# Designing a nanobody against an OMP decarboxylase-family protein from Oenococcus oeni

One arginine stands out on this target: a positive charge at the edge of a patch made mostly of greasy side chains. A binder here has to cover the grease and also find something to offer the charge.

The target is an orotidine 5'-phosphate decarboxylase / HUMPS family protein from Oenococcus oeni, possibly a single domain of it. The binder is a nanobody. Structures and outcomes alike are computed, not measured: the binding verdicts rest on interface scores from predicted structures.

Target sequence: MKLQAAIDRRSLQETIELAKKLDPIIDIVEIGTSAIKDFGFAALKNLKSEFHHAEILFDIKTNDEGDYEFKSGYKAGADILTVMGAMDLSTLKKTYQVSQDFHRDMFIDLMAMK

Starting nanobody sequence: EVQLVESGGGLVQPGGSLRLSCAASGSISGIETMAWYRQAPGKGRELVAGIILGDVKAYADSVKGRFTISRDNAKNTLYLQMNSLRPEDTAVYYCAFTTELGLSPDSYDYWGQGTLVTVSS

## The lay of the site

The arginine is the target's Arg10. Nearby, the target's helices present Leu18, Lys21, Leu22 and Ile25, while a strand offers Leu3, Gln4 and Ala5. Binder residues are numbered straight along the chain.

In the starting model, the binder's CDR2 does most of the work. Ile52, Leu53 and Val56 cover the helix, Asp55 pairs with Arg10, and Ala58 and Tyr59 meet the strand. From CDR3, Leu101 and Leu103 rest on Ile25. Framework residues hold the rim: Leu47 meets Leu3, Ala60 meets Met1, Asp61 hydrogen-bonds with Lys2, and Lys64 pairs with Glu30.

Each step below changes the working design, meaning the best one so far, and is judged against it.

## The helix face and the strand edge

Step 1 puts valine in place of Leu53 and tyrosine in place of Ala58. Leu53 lies against the target's Leu18, Lys21 and Leu22, and Ala58 sits on Ala5. Of the two, the working design and the double variant, the predicted better binder is the working design, by a wide margin, so it stays. The model gives no reliable placement for either new side chain. Valine is smaller than leucine and tyrosine far larger than alanine, so both fits may suffer, but the pair cannot be separated.

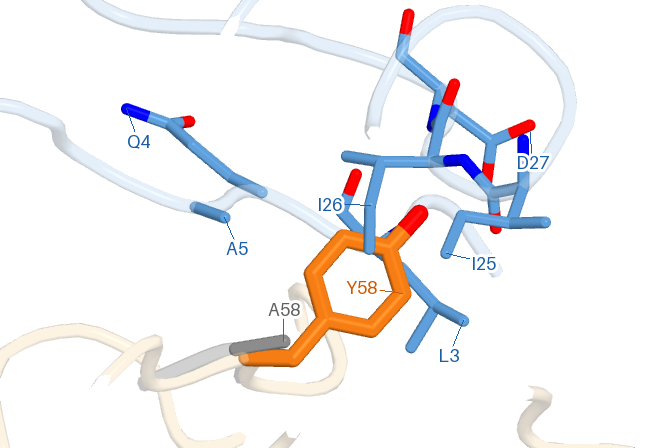
Tyrosine (orange) in place of the binder's Ala58 (gray), laid onto the earlier design's pose, with the target's Leu3, Gln4, Ala5 and Ile25 among the residues in blue. Here and below, any dashes link polar atoms that lie close in one sampled model; a bond that most other predictions lack is treated as absent in the text.

Step 2 is a single replacement in CDR3: tryptophan in place of Leu101, which rests on the target's Ile25. As for this tryptophan, the binder ends up binding worse, by prediction, and the working design is kept. Where the new ring would settle is unclear. Its bulk may simply be too much for a spot that leucine fills.

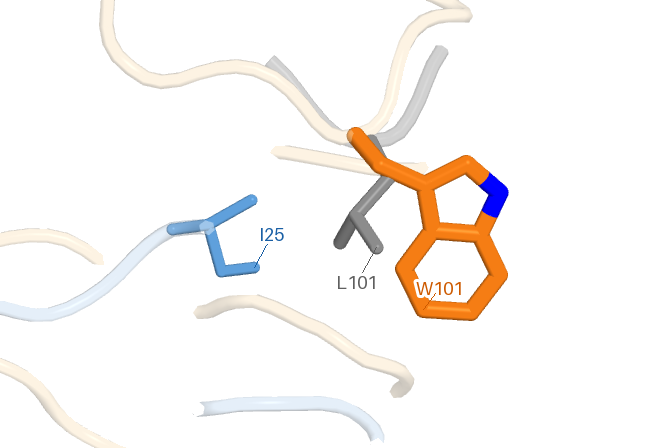
Tryptophan in place of the binder's Leu101, beside the target's Ile25.

Step 3 returns to CDR2, with glutamate in place of Ile52 and phenylalanine in place of Tyr59. Ile52 covers the target's Leu22 and Ile26; Tyr59 shares a backbone-to-backbone hydrogen bond with Gln4. With both in place, the target is predicted to be engaged much worse than by the working design, which carries on unchanged. The new contacts cannot be read with any certainty. Glutamate would bring a charge to greasy neighbors, a plausible cost, though the phenylalanine's share is unknown.

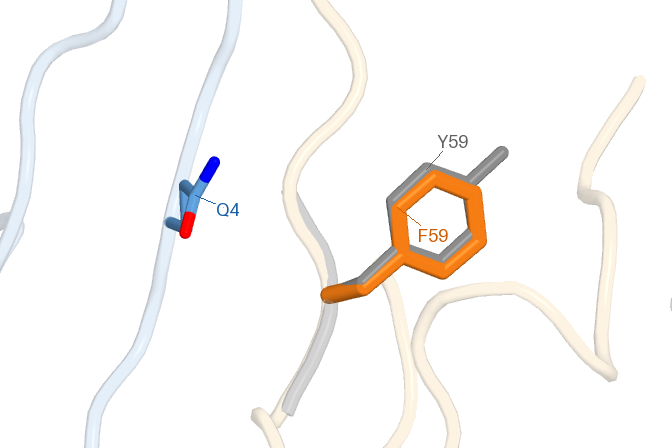
Phenylalanine in place of the binder's Tyr59, next to the target's Gln4.

Step 4 brings isoleucine in place of Lys57 and threonine in place of Ala58. Lys57 only grazes the target's Gln4, Ala5 and Ala6, while Ala58 sits on Ala5. With this pair, the predicted hold of the binder on the target loosens, and the working design stands. Neither new side chain has a dependable position in the model. Threonine is bulkier and more polar than alanine, which may not suit the contact with Ala5, but the isoleucine could matter too.

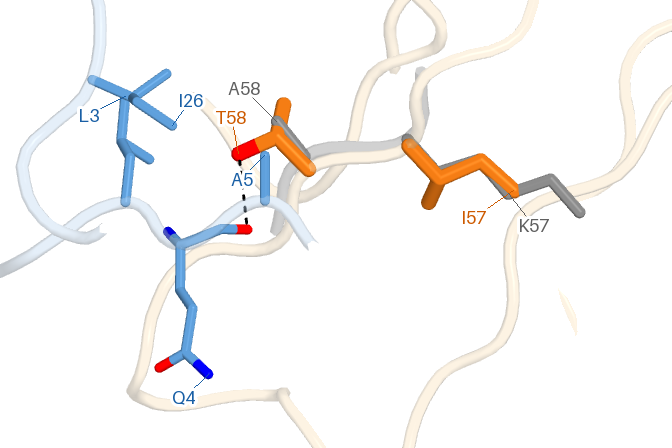
Isoleucine in place of the binder's Lys57 and threonine in place of Ala58, near the target's Leu3, Gln4, Ala5 and Ile26.

Step 5 sets isoleucine in place of Asp55 and tryptophan in place of Ala58. Asp55 forms a salt bridge with the target's Arg10; Ala58 again sits on Ala5. Bearing both substitutions, the binder is predicted to bind the target far less strongly, and the working design remains. The model does not settle the new contacts. Isoleucine has no charge to offer Arg10, and tryptophan is very large beside Ala5; either or both could be to blame.

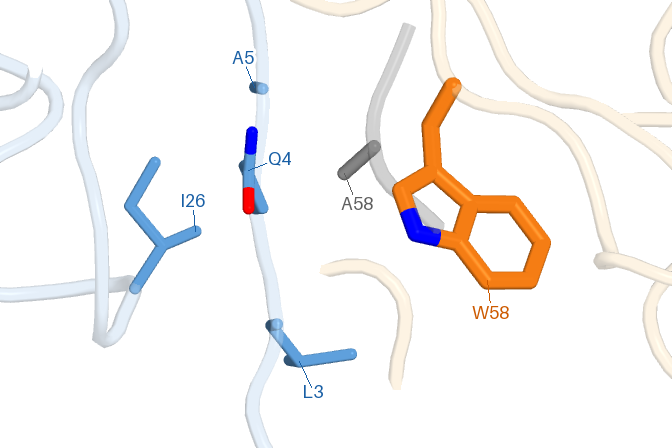
Tryptophan in place of the binder's Ala58, near the target's Leu3, Gln4, Ala5 and Ile26.

## The greasy ridge and its borders

Step 6 places serine in place of Val56 and methionine in place of Leu103. Val56 nestles against the target's Leu18 and Leu22, and Leu103 against Ile25. Between the working design and this variant, the former is the predicted better binder, again by a large gap, and it is retained. No trustworthy contacts emerge for the newcomers. Serine is small and polar, a poor match for two leucines, though methionine's part cannot be ruled out.

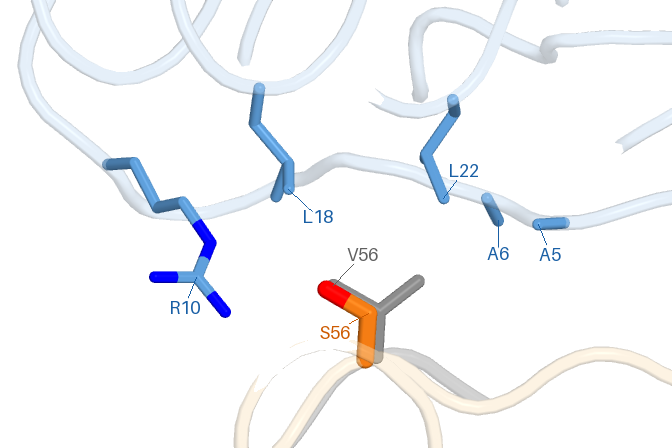
Serine in place of the binder's Val56, with the target's Leu18, Leu22, Arg10, Ala5 and Ala6.

Step 7 tests position 57 alone, with tryptophan in place of Lys57, the residue that only grazes the strand. As for this replacement, the binder is predicted to end up binding worse, and the working design holds its place. The model leaves the tryptophan's position open, so the contacts don't explain the drop. A bulky aromatic may be unwelcome where lysine made only light contact.

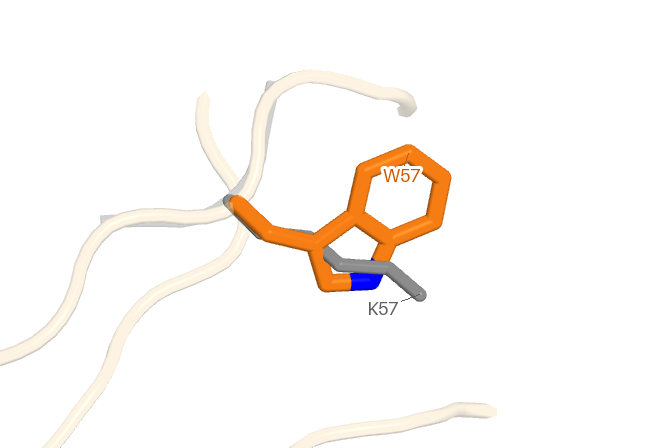
Tryptophan in place of the binder's Lys57, with no target residue close enough to be drawn.

Step 8 is a subtle swap between two greasy side chains of equal size: leucine in place of Ile52, which covers the target's Leu22 and Ile26. With leucine in place, the target is predicted to be engaged better than by the working design, so this variant becomes the new working design. Leu52 still covers Leu22 but now meets Ile25 instead of Ile26. Leucine's different branching may suit this surface better, though the contacts alone hardly account for the gain.

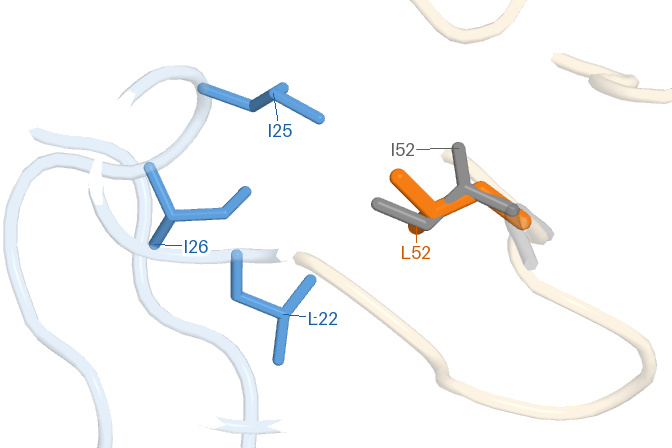
Leucine in place of the binder's Ile52, facing the target's Leu22, Ile25 and Ile26.

Step 9 combines arginine in place of Lys57 with glycine in place of Tyr59. Lys57 grazes the strand, and Tyr59 holds its backbone hydrogen bond with the target's Gln4. With these two, the predicted hold on the target loosens, and the working design, with Leu52, is kept. Arg57 grazes the same residues and Gly59 keeps the backbone bond, but Leu52 loses its contact with Leu22. That lost greasy contact may explain the decline; which replacement causes it is unclear.

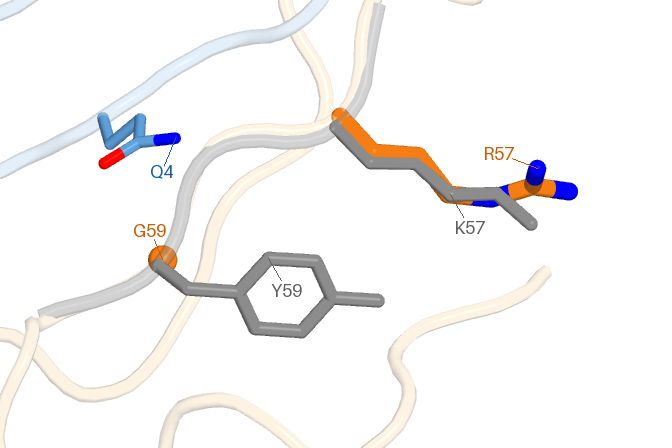
Arginine in place of the binder's Lys57 and glycine in place of Tyr59, near the target's Gln4.

Step 10 installs arginine in place of Leu53 and alanine in place of Asp55. Leu53 covers the target's Leu18, Lys21 and Leu22; Asp55 pairs with Arg10. Bearing this double substitution, the binder is predicted to bind far less strongly, and the working design stays put. The new contacts remain unresolved. Arginine would bring positive charge toward Lys21, and alanine gives up the negative charge facing Arg10, so both changes look unfavorable on charge grounds.

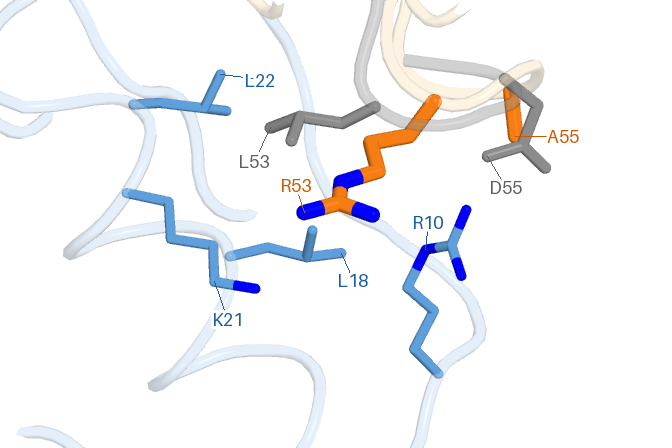
Arginine in place of the binder's Leu53 and alanine in place of Asp55, with the target's Arg10, Leu18, Lys21 and Leu22.

## Around Arg10 and the CDR3 flank

Step 11 puts lysine in place of Ser104, a CDR3 residue with no lasting contact with the target. Asked which is the better binder, the working design or the lysine variant, the prediction says neither. The working design is kept. Lys104 makes no steady contact either, which fits a position that plays little direct part in the interface.

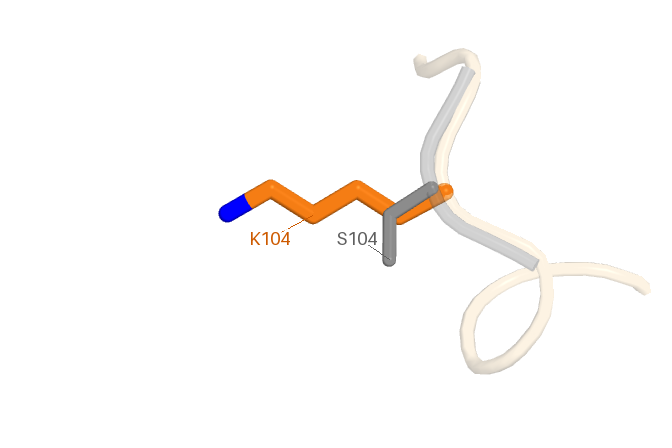
Lysine in place of the binder's Ser104, with no target residue close enough to be drawn.

Step 12 pairs aspartate in place of Gly54 with valine in place of Leu101. Gly54 has no steady contact with the target, while Leu101 rests on Ile25. As for this pair, the binder is predicted to end up binding better, and the variant becomes the working design. Asp54 forms a salt bridge with Arg10, and its backbone hydrogen-bonds to the same residue, although the target's Glu14, a like charge, is close by. Asp55 loses its own salt bridge, Leu53 lets go of Leu18, and Val101 only brushes Ile25. The new charge pairing may help, but the share of each replacement is unknown.

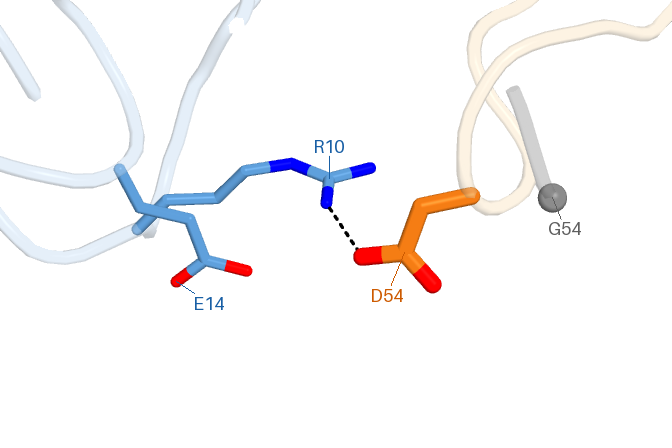
Aspartate in place of the binder's Gly54, near the target's Arg10 and Glu14.

Step 13 tries isoleucine in place of Leu53 and arginine in place of Tyr59. Leu53 now covers the target's Lys21 and Leu22, and Tyr59 keeps its backbone bond with Gln4. With both in place, the target is predicted to be engaged far worse than by the working design, which is retained. Arg59 actually gains contacts with Gln4, and Ile53 touches Leu18 and Lys21. Elsewhere, Glu46 reaches Met1 and Asp54 leans on Leu18, but Leu52 loses Leu22 and Ile25, and Asp54 loses its salt bridge with Arg10. Those losses plausibly outweigh the gains.

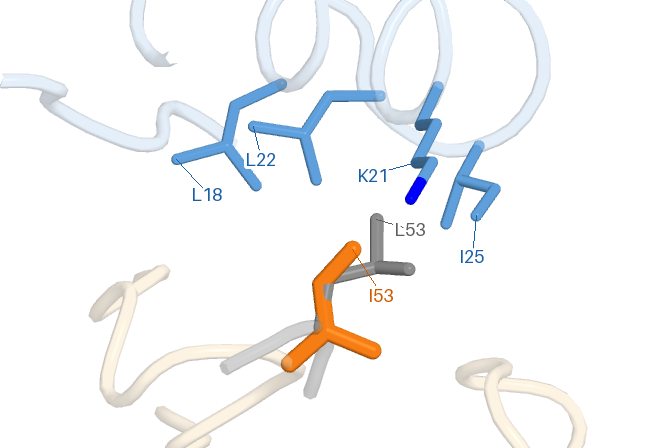
Isoleucine in place of the binder's Leu53, with the target's Leu18, Lys21, Leu22 and Ile25.

Step 14 introduces two large aromatics: tryptophan in place of Leu52, which covers the target's Leu22 and Ile25, and phenylalanine in place of Val101, which brushes Ile25. With the two together, the predicted hold on the target loosens, and the working design continues. Trp52 keeps both of Leu52's contacts, and Phe101 covers Lys21, Leu22 and Ile25. Yet Leu53 loses Lys21 and Leu22, and the salt bridge from Asp54 to Arg10 disappears. The added bulk may be crowding out useful neighbors.

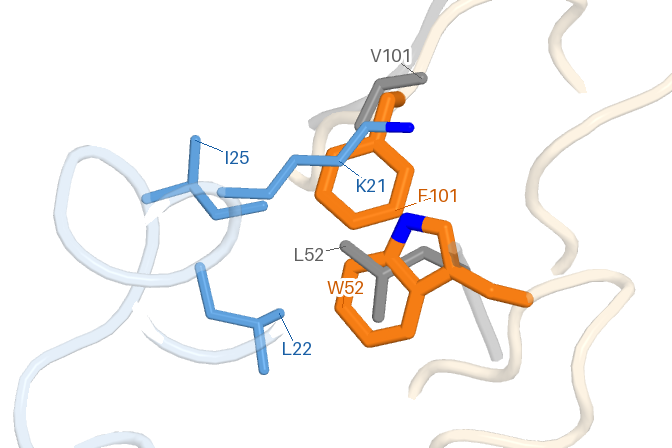
Tryptophan in place of the binder's Leu52 and phenylalanine in place of Val101, with the target's Lys21, Leu22 and Ile25.

## Val56 and the tip of CDR3

Step 15 puts leucine in place of Val56 and tyrosine in place of Leu103. Val56 sits against the target's Leu18 and Leu22; Leu103 now touches both Leu3 and Ile25. Bearing these substitutions, the binder is predicted to bind the target far less strongly, and the working design is unchanged. The model is too unsure of the new contacts to explain why. Leucine's extra size and tyrosine's polar hydroxyl are both possible causes.

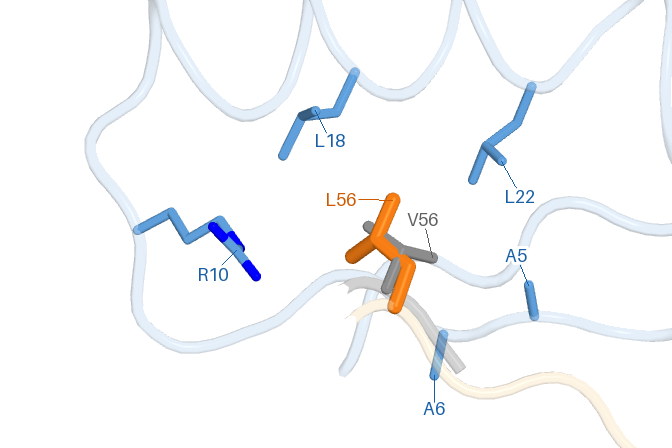
Leucine in place of the binder's Val56, with the target's Leu18, Leu22, Arg10, Ala5 and Ala6.

Step 16 puts tyrosine in place of Val56 and lysine in place of Tyr59, the partner of Gln4's backbone. Of this variant and the working design, the latter is the predicted better binder by a wide margin, and it stays. Neither new residue can be placed with assurance. Tyrosine is much larger than valine and carries a polar group, which may not suit the two leucines, but lysine's effect is not isolated.

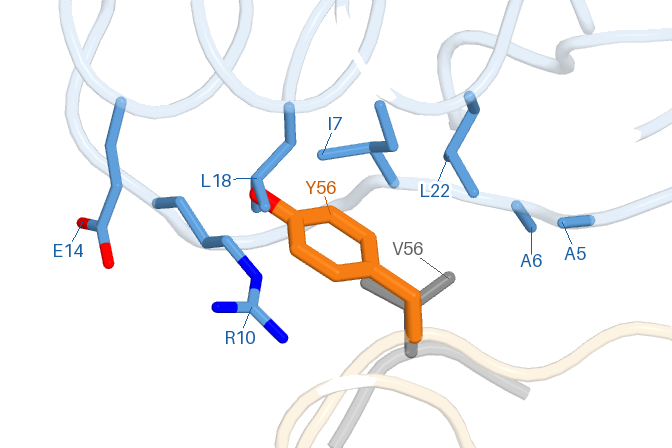
Tyrosine in place of the binder's Val56, laid onto the earlier design's pose, with the target's Leu18, Leu22, Arg10 and Glu14 among the residues drawn.

Step 17 places phenylalanine in place of both Leu103 and Tyr108. Leu103 covers the target's Leu3 and Ile25; Tyr108 has no steady contact with the target. As for this pair, the binder is predicted to end up binding better, and the variant becomes the working design. Phe103 keeps Leu3 and Ile25 and adds Ile26, while Phe108 still stays clear of the target. A larger greasy ring at 103 plausibly covers more of the patch, though an indirect effect from 108 remains possible.

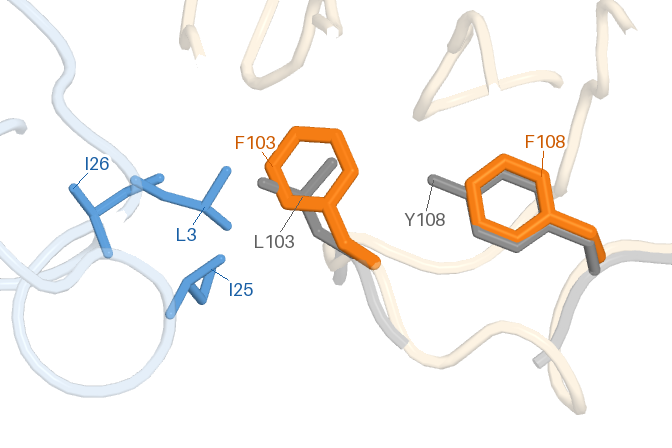
Phenylalanine in place of the binder's Leu103 and Tyr108, with the target's Leu3, Ile25 and Ile26.

## The assembled interface

This last variant is the overall best, predicted to bind far better than the starting nanobody. It carries Leu52, Asp54, Val101, Phe103 and Phe108. Its modelled interface deserves only moderate confidence.

Final nanobody sequence: EVQLVESGGGLVQPGGSLRLSCAASGSISGIETMAWYRQAPGKGRELVAGILLDDVKAYADSVKGRFTISRDNAKNTLYLQMNSLRPEDTAVYYCAFTTEVGFSPDSFDYWGQGTLVTVSS

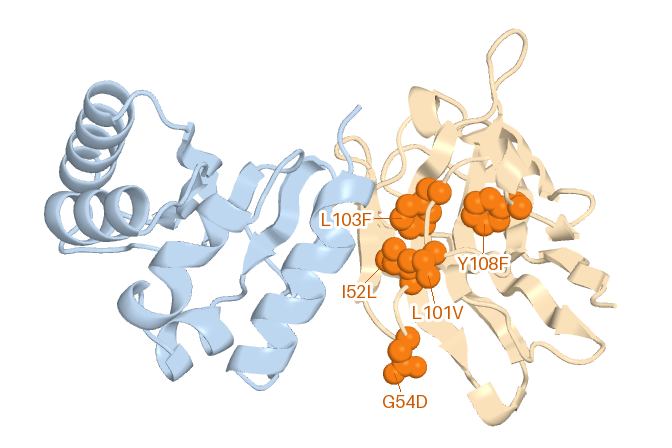
The whole final complex, target in pale blue and binder in pale orange, with the side chains that differ from the start shown as orange spheres.

## What this target wants from a binder

The predictions favor a greasy, well-fitted CDR2 over the helix. Leucine at 52 is the clearest lesson, since it was tested alone. Glutamate and tryptophan there came out worse, each alongside another change. Leucine at 53 and valine at 56 look best left alone: every variant altering either was predicted to be far worse, though always with a second replacement. Avoid charge at 53 and polar or oversized side chains at 56.

Arg10 calls for a negative charge nearby. Variants that removed Asp55 did badly, and Asp54 arrived with a gain, but both lessons come from paired changes. The final model shows no steady contact from either aspartate to Arg10, so this point stays tentative.

Against the strand, the predictions favor a small residue at 58, where alanine outperformed every variant with something larger, and tyrosine at 59, whose backbone bonds with Gln4. Again, partners cloud the picture. At 57, lysine is preferred to tryptophan, which was tested alone.

In CDR3, phenylalanine at 103 appears to suit Leu3, Ile25 and Ile26, with the caveat that it came with Phe108. Position 101 seems to want modest size: tryptophan alone was worse, and phenylalanine in a pair was too. Position 104 tolerates lysine. The framework contacts from Leu47, Ala60, Asp61 and Lys64 were never varied, so keeping them is simply the cautious choice.